# Substitutions in an antibody Fv against an L7ae family protein

The target is a bacterial protein of the ribosomal protein L7ae family.

Target sequence: MLSELKNGPKVAGVKQTKRAIGDGRAVRVFLAKDADPRVTEPVEELCREKGIAVEHVPAMKELGAACGIAVGSAVAALVH

Starting Fv, numbered sequentially along each chain: VH: QVQLQESGPGLVKPSQTLSLTCSFSGFSLNTRGIKIGWIRQPSGKGLEWLAYIAGRDNKDYNPSLKSRLTISKDTSKNQVSLKITSVTAADTAVYFCARDLNISFDYWGQGTLVTVSS VL: DIQMTQSTSSLSASVGDRVTITCRASQRIYSALAWYQQKPGKAVKLLIYYASKLQSGVPSRFSGSGSGTDYTLTISSLQQEDFATYFCQQFLRYPLTFGQGTKLEIK

Here is the predicted structure of the unmutated complex.
């Protein structure tokens, strides 16, 4: 699904991702496996509350690159 | 090497609690992104998702059955348990556990038949 | 909840036939769809994930396609071992839901 993230509407980072989940805009949420769990677990819990299935990706660097940013990202979302 | 196997009572009387166990090997439930799910198939009917459990007690249930379901794990034994209270004939089904990767159920047990009969 | 509909409950086909099984979601699911094969007495087998990605160890005669709400599983040349029931399943939202299945029978 990272190719769809690269080419589609998206948000990156914890704050923007949480807002997209809360606003009902998040289609799919991505969590980096090498990110700090204190960052990713609150996002995963919010997804559970909204019934959104999450996707785990290998690394923050890979997730950041899919979002078009030079630094890694712990979380991101595909939005509508 | 990934294997899952269900075990259950075979026959349960109405109003009793149905207890199921999923024993698995070849992976750890503590690995991020891995869950165990329970799915059932009543005779002549489709598949119905029941619940999942992941590491750190992340779990959820099908809302239509939530009041009767309890999922738990024993990480020392590589086992997940599902309990269904107050069973009726509608709970007669083959029960499966499966590895849930959030994108698919990639490995399934063979299933265990549970019949609810008075 | 997202409902998954397989409009055909059974198909009859011969070895060597091209077979197509369809699945429709009640809303857009963004390719968050898997296909499974079920045979009596055997564990359910994953065939396709992400609507079109072939699971490791699955023969290349199986393929998946579709987008939006409409998805298909295709078997390009049916083999004797392919007679089974096939289910689609969405992975976009909990509760996870399955199509009712399509039974593929020997003609």
């Amino acid at each position: 699904m990272l190719s769809e993230l690269k080419n589609g509407p998206k948000v990156a980072g914890v704050k923007q991702t949480k807002r997209a989940i809360g606003d009902g805009r998040a289609v799919r949420v991505f969590l980096a496996k090498d990110a700090d769990p204190r960052v990713t677990e609150p996002v995963e819990e919010l997804c559970r509350e909204k019934g959104i299935a999450v996707e785990h990706v290998p690394a923050m660097k890979e997730l950041g690159a899919a979002c078009g940013i030079a630094v890694g990202s712990a979380v991101a979302a595909l939005v509508h | 090497q990934v294997q899952l196997q269900e075990s259950g009572p075979g026959l349960v009387k109405p109003s009793q609690t149905l207890s199921l166990t999923c024993s698995f090997s070849g992976f750890s439930l503590n690995t991020r992104g891995i869950k165990i799910g329970w799915i059932r198939q009543p005779s002549g009917k489709g598949l119905e998702w029941l619940a999942y459990i992941a590491g750190r007690d992340n779990k959820d249930y099908n809302p239509s059955l939530k009041s009767r379901l309890t999922i738990s794990k024993d990480t020392s034994k590589n086992q997940v348990s599902l309990k269904i209270t107050s069973v009726t004939a509608a709970d007669t089904a083959v029960y499966f556990c499966a590895r849930d990767l959030n994108i698919s159920f990639d490995y399934w047990g063979q299933g265990t038949l549970v019949t609810v009969s008075s | 909840d997202i409902q998954m509909t397989q409009s055909t409950s059974s198909l009859s086909a011969s070895v060597g036939d091209r077979v197509t099984i369809t699945c429709r979601a009640s809303q857009r699911i963004y390719s968050a769809l898997a296909w499974y094969q079920q045979k009596p007495g055997k564990a359910v087998k994953l065939l396709i994930y992400y609507a079109s990605k072939l699971q490791s160890g699955v023969p290349s005669r199986f393929s998946g396609s579709g987008s939006g709400t409409d998805y298909t599983l295709t078997i390009s040349s049916l083999q004797q071992e392919d007679f089974a029931t096939y289910f689609c399943q969405q992975f976009l939202r909990y509760p996870l839901t399955f199509g009712q299945g399509t039974k593929l029978e020997i003609k």

Every structure and effect described here comes from a computational prediction, not from measurement.

## Candidate 1: heavy p.Ile103Asn

Introducing heavy p.Ile103Asn into the binder sharply lowers its predicted affinity for the target. In the starting design, which serves as the first parent, heavy Ile103 in CDR-H3 rests against target Glu55. Asparagine is similar in size but polar, and with it the model finds no reliable binding arrangement. Lost nonpolar packing may be the cause in this background. The parent is kept.

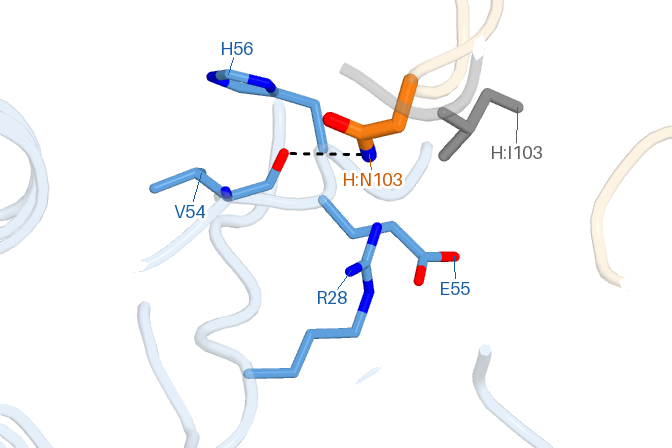
Heavy p.Ile103Asn is shown near target Arg28, Val54, Glu55 and His56, with the old side chain gray, the new one orange and the target residues blue. Each close-up shows one of several predicted models, with close polar atoms joined by dashes; the text counts only contacts that most of the models share.

## Candidate 2: heavy p.Asp60Leu/p.Ile103Asp

For the heavy p.Asp60Leu/p.Ile103Asp variant, predicted binding deteriorates. Heavy Asp60 in CDR-H2 forms a salt bridge with target Arg48, which leucine cannot do. Aspartate at heavy 103 would also bring a negative charge toward target Glu55. The variant cannot be placed with confidence, and neither substitution can be blamed alone. Both are set aside.

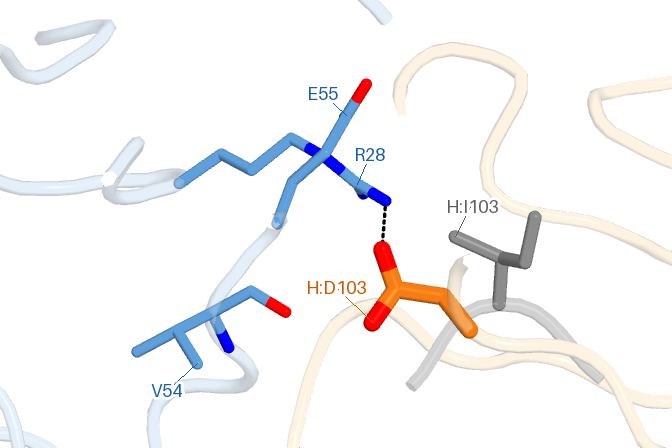
Heavy p.Ile103Asp is shown with target Arg28, Val54 and Glu55.

## Candidate 3: light p.Leu92Tyr

Per the model, light p.Leu92Tyr probably impairs recognition of the target severely. Light Leu92 in CDR-L3 lies against target Val27, and its backbone hydrogen-bonds to that of target Ala53. Backbone pairing needs a close approach, which a bulky ring could obstruct, although there is no dependable structure to confirm this. Leucine stays.

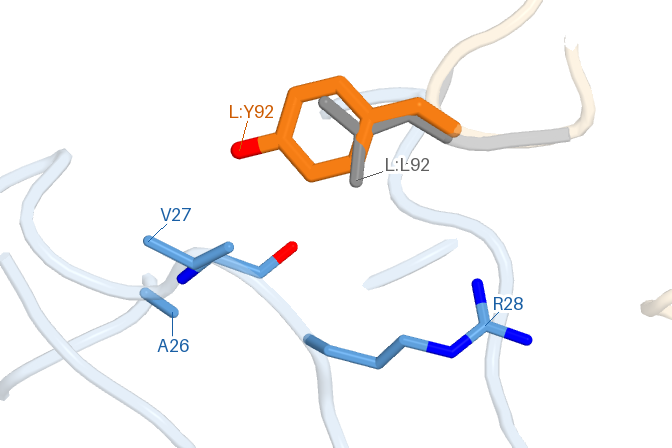
Light p.Leu92Tyr is overlaid on the parent's pose beside target Ala26, Val27 and Arg28.

## Candidate 4: heavy p.Arg32Ile/p.Arg56Thr

In this model, heavy p.Arg32Ile/p.Arg56Thr appears to leave the binder far worse at binding the target. Heavy Arg32 in CDR-H1 hydrogen-bonds to target Thr40, while heavy Arg56 in CDR-H2 forms a salt bridge with target Glu41. The replacements are short, branched and uncharged, and no convincing complex emerges. Losing both reach and positive charge beside an acidic target helix is a plausible cause. The parent is unchanged.

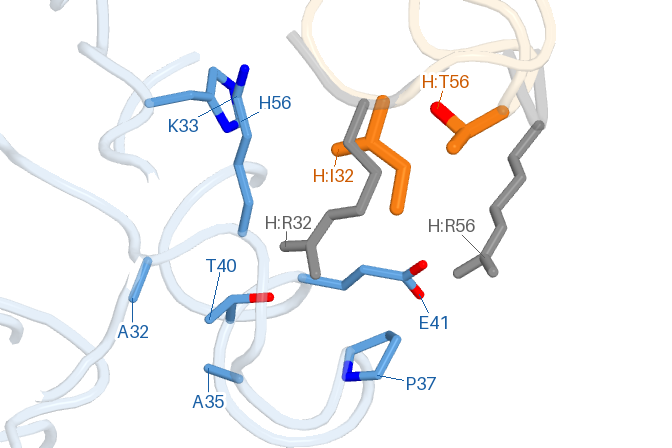
Heavy p.Arg32Ile/p.Arg56Thr is overlaid on the parent's pose near target Lys33, Pro37, Thr40 and Glu41.

## Candidate 5: heavy p.Gly33His

Owing to heavy p.Gly33His, the modelled complex strengthens. Glycine at this CDR-H1 position only grazes target His56, whereas histidine settles against both target Lys33 and His56.

Other contacts shift too. Heavy Arg32 gives up its hydrogen bond to target Thr40, lies along target Glu41 and Glu44, and gains a salt bridge to target Glu45. Heavy Asn102 loses its packing against target Val54. The benefit may therefore reflect both the added ring and better charge pairing next door. This candidate becomes the parent.

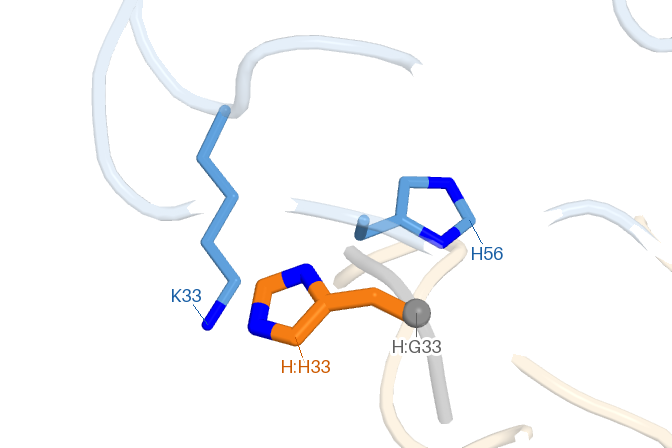
Heavy p.Gly33His is shown with target Lys33 and His56.

## Candidate 6: light p.Arg93His

Introducing light p.Arg93His greatly lowers the binder's computed affinity. Light Arg93 in CDR-L3 hydrogen-bonds to the backbone of target Ala26 and Val27 and packs against target Val27 and Ile52. Arginine suits such a site because it carries hydrogen-bond donors at the end of a long aliphatic stem. Histidine is probably too short to do both jobs, though its placement is uncertain. Arginine is retained.

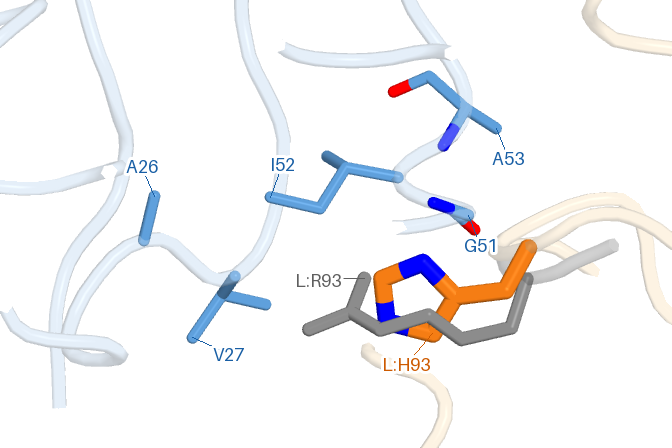
Light p.Arg93His is overlaid on the parent's pose near target Ala26, Val27 and Ile52.

## Candidate 7: heavy p.Arg56Leu

For the heavy p.Arg56Leu variant, binding is expected to deteriorate. The arginine's salt bridge to target Glu41 disappears, and leucine makes only glancing contact with that residue. Because heavy 56 changes alone here, the result suggests that the charge pair contributes in its own right. The parent stands.

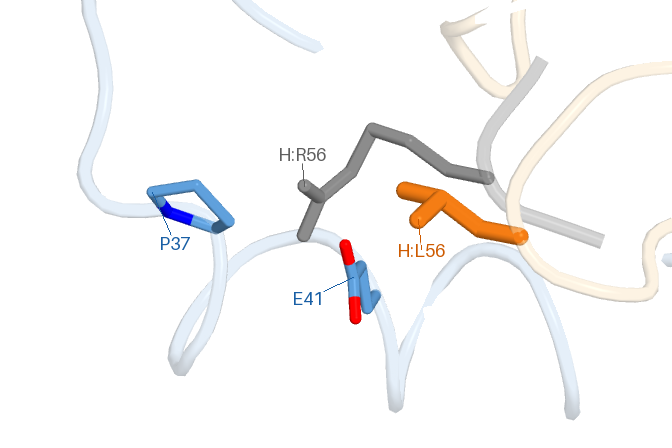
Heavy p.Arg56Leu is shown with target Pro37 and Glu41.

## Candidate 8: heavy p.Arg32Tyr/p.His33Gly

Per the model, heavy p.Arg32Tyr/p.His33Gly probably impairs recognition by a wide margin. Heavy Tyr32 takes over the packing against target Lys33 and His56 that heavy His33 supplies in the parent, and it hydrogen-bonds to target Thr40 and Glu44. Heavy Gly33 hardly reaches the target, while heavy Asn102 regains contact with target Val54. However, the arginine's salt bridges to target Glu44 and Glu45 are gone, and in this background the new contacts apparently fail to compensate. The pair is dropped.

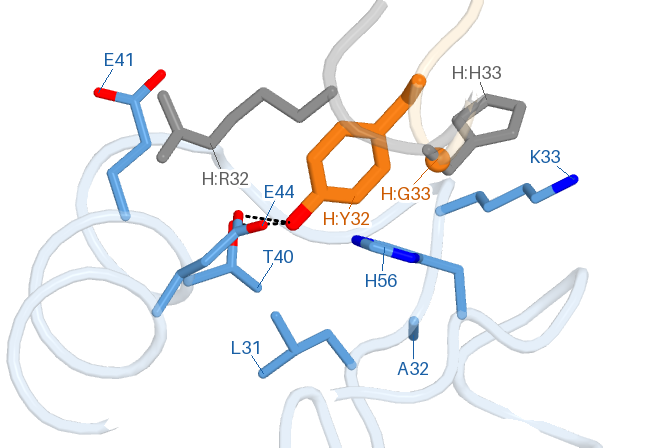
Heavy p.Arg32Tyr/p.His33Gly is shown with target Lys33, Thr40, Glu41, Glu44 and His56.

## Candidate 9: heavy p.Ile103Asn

With heavy p.Ile103Asn made in the present parent, the predicted complex strengthens. Where isoleucine leans on target Glu55, asparagine hydrogen-bonds to the backbone of target Ala53 and Val54 and packs against that alanine. Heavy Asn102 now contacts target Glu55 and His56, bonding to the latter's backbone. In exchange, heavy Asn102 and light Phe91 lose their backbone hydrogen bonds to target Arg28, and heavy Arg32 loses its bridge to target Glu45.

The same substitution is very damaging in candidate 1, and the two parents differ only at heavy 33. Perhaps heavy His33 supports a binding geometry in which the amide can find backbone partners. This candidate becomes the parent.

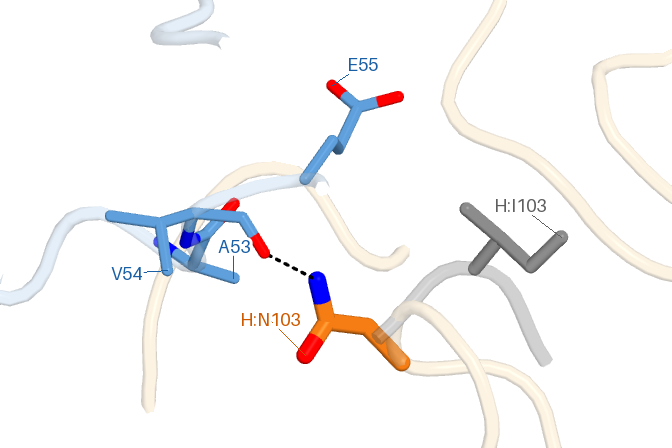
Heavy p.Ile103Asn is shown with target Ala53, Val54 and Glu55, with the previous binder overlaid on the new pose.

## Candidate 10: heavy p.Asp60Leu/light p.Phe91Gly

Introducing heavy p.Asp60Leu/light p.Phe91Gly raises predicted affinity. Heavy Leu60 abandons the salt bridge to target Arg48 and has no consistent target partner. In CDR-L3, light Phe91 only brushes target Ala53 and Glu55, and glycine keeps just a faint contact with the alanine. Light Tyr94 gains packing against target Gly51, while heavy Arg32 ends up near the like-charged target Arg48.

These contacts do not readily explain the gain. Removing the phenyl ring might let CDR-L3 settle, but neither substitution is tested alone. Both pass into the new parent.

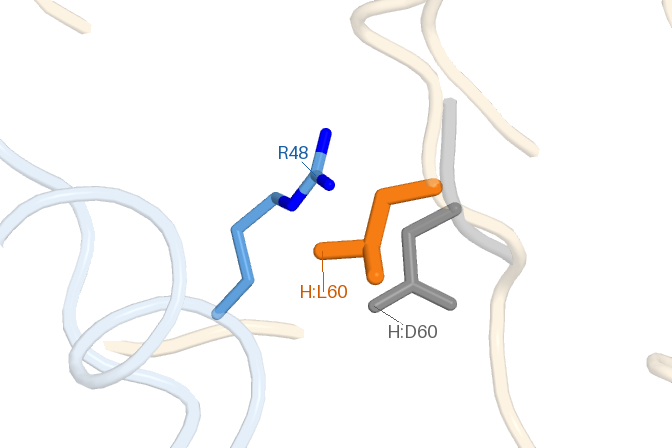
Heavy p.Asp60Leu is shown with target Arg48.

## Candidate 11: light p.Arg93Asn/p.Tyr94Asn

For the light p.Arg93Asn/p.Tyr94Asn variant, modelled binding deteriorates steeply. In the parent, light Arg93 holds target Ala26, Val27 and Ile52. Light Tyr94 covers the target loop from Gly51 to Ala53 and pairs backbone to backbone with target Gly51. Both asparagines merely skim the surface, probably because they are too small to fill these sites.

Light Gly91 gains a backbone hydrogen bond to target Arg28 as light Tyr30 loses one. Light Leu92 picks up target Val27, but heavy Asn103 lets go of target Ala53. The parent is kept.

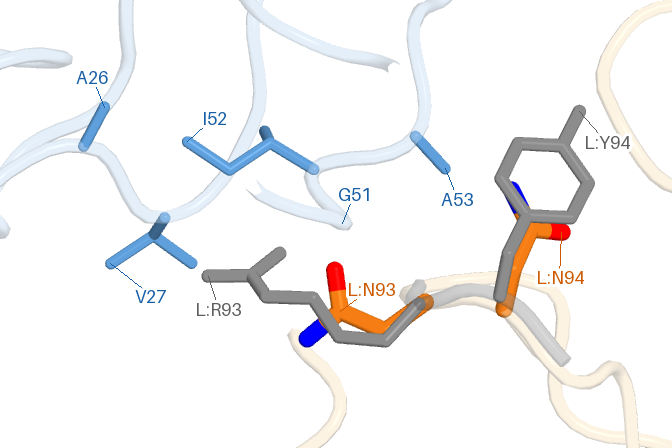
Light p.Arg93Asn/p.Tyr94Asn is shown with target Ala26, Val27, Gly51, Ile52 and Ala53.

## Candidate 12: heavy p.Gly55Ser

Per the model, heavy p.Gly55Ser probably leaves recognition intact. Neither glycine nor serine at this CDR-H2 position makes lasting contact with the target, so the small hydroxyl side chain seems tolerated without adding anything. The parent keeps glycine.

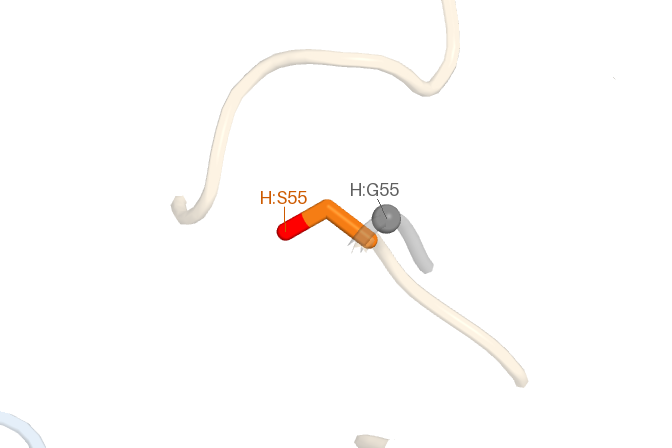
Heavy p.Gly55Ser is shown with no target residue near enough to draw.

## Candidate 13: heavy p.His33Tyr

In this model, heavy p.His33Tyr appears to leave the binder no better or worse at binding. Tyrosine lies against target Lys33 and His56 just as histidine does. This suggests that the site accepts a flat ring without needing the particular chemistry of imidazole. Histidine is carried forward.

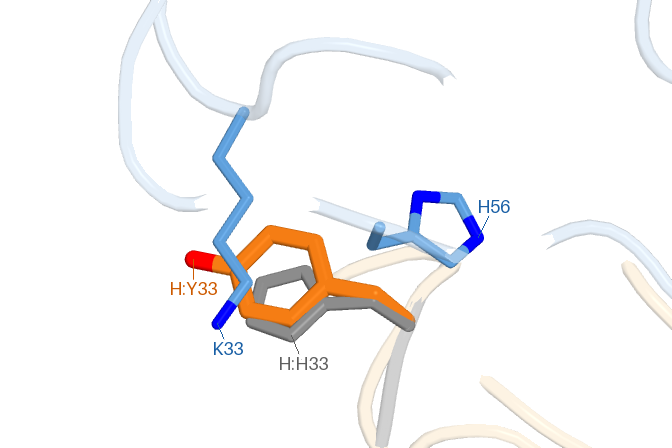
Heavy p.His33Tyr is shown with target Lys33 and His56.

## Candidate 14: heavy p.Arg32Tyr/p.His33Gly

With heavy p.Arg32Tyr/p.His33Gly made in the present parent, the computed complex stays about as strong as before. Heavy Tyr32 again replaces heavy His33 against target Lys33 and His56, and it hydrogen-bonds to target Thr40.

The contrast with candidate 8 may lie in what is given up. Heavy Arg32 still bridges to target Glu44 in this parent, but it lacks the target Glu45 bridge and sits near target Arg48, so it may be worth less. The backbone bonds from CDR-H3 could also cushion the change. The parent is retained.

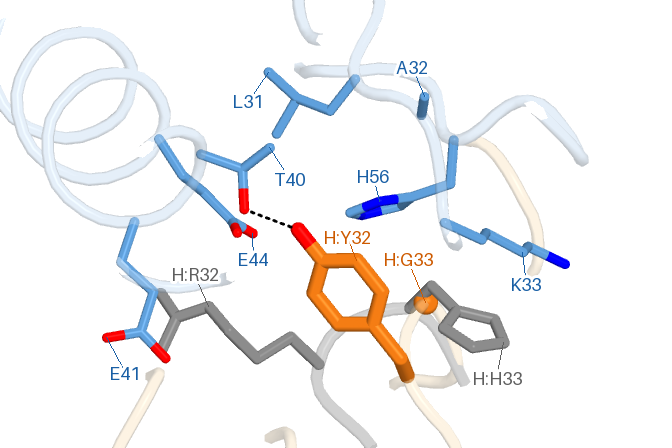
Heavy p.Arg32Tyr/p.His33Gly is shown beside target Lys33, Thr40, Glu41, Glu44 and His56.

## Candidate 15: light p.Ala32Pro/p.Arg93Glu

Introducing light p.Ala32Pro/p.Arg93Glu drastically lowers expected affinity. Light Ala32 in CDR-L1 scarcely contacts target Arg28, but proline could distort its loop. Glutamate at light 93 cannot donate the hydrogen bonds that arginine makes to the backbone of target Ala26 and Val27. No trustworthy complex is predicted, and the two effects cannot be separated. Neither substitution is kept.

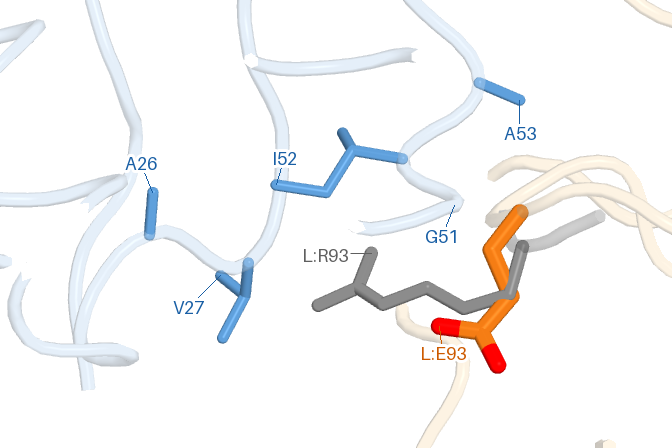
Light p.Arg93Glu is overlaid on the parent's pose near target Ala26, Val27 and Ile52.

## The final design and what the predictions favor

The best design is candidate 10, which carries heavy p.Gly33His/p.Asp60Leu/p.Ile103Asn and light p.Phe91Gly. It is predicted to bind far better than the start, through a confidently modelled interface.

Final sequence: VH: QVQLQESGPGLVKPSQTLSLTCSFSGFSLNTRHIKIGWIRQPSGKGLEWLAYIAGRDNKLYNPSLKSRLTISKDTSKNQVSLKITSVTAADTAVYFCARDLNNSFDYWGQGTLVTVSS VL: DIQMTQSTSSLSASVGDRVTITCRASQRIYSALAWYQQKPGKAVKLLIYYASKLQSGVPSRFSGSGSGTDYTLTISSLQQEDFATYFCQQGLRYPLTFGQGTKLEIK

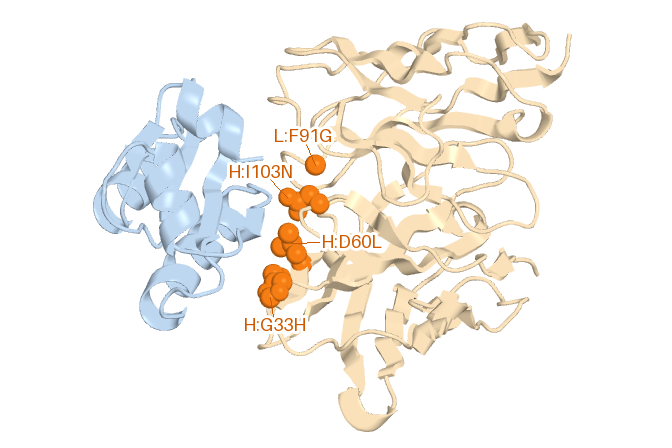
The whole final complex is shown with the target pale blue, the binder pale orange and the side chains that differ from the start as orange spheres.

The predictions favor a binder that hydrogen-bonds to the target's exposed backbone between Gly51 and His56. Light Leu92 and Tyr94 do so through their own backbones, and heavy Asn102 and Asn103 add side-chain amides, though asparagine at heavy 103 helps only in a suitable background. Alongside, light 93 needs the length and donors of arginine to reach target Ala26 and Val27. Light Tyr30 and Tyr50 provide further packing but are not varied here.

On the heavy side, the predictions favor a positive charge at position 56 facing target Glu41, and a ring against target Lys33 and His56. Histidine or tyrosine at heavy 33 can supply that ring. Arginine at heavy 32, paired with target Glu44, is the safer neighbour, since the heavy Tyr32 and Gly33 combination keeps pace only in the later parent. Neither an acid at heavy 60 nor a ring at light 91 appears necessary when the two are replaced together.

The changes to avoid are a bulky ring at light 92, shorter or acidic residues at light 93, shrinking light 93 and 94 together, and removing the charge at heavy 56. Substitutions at heavy 32, 33 and 103 deserve a fresh assessment whenever the parent changes, because their predicted value can depend on the rest of the binder.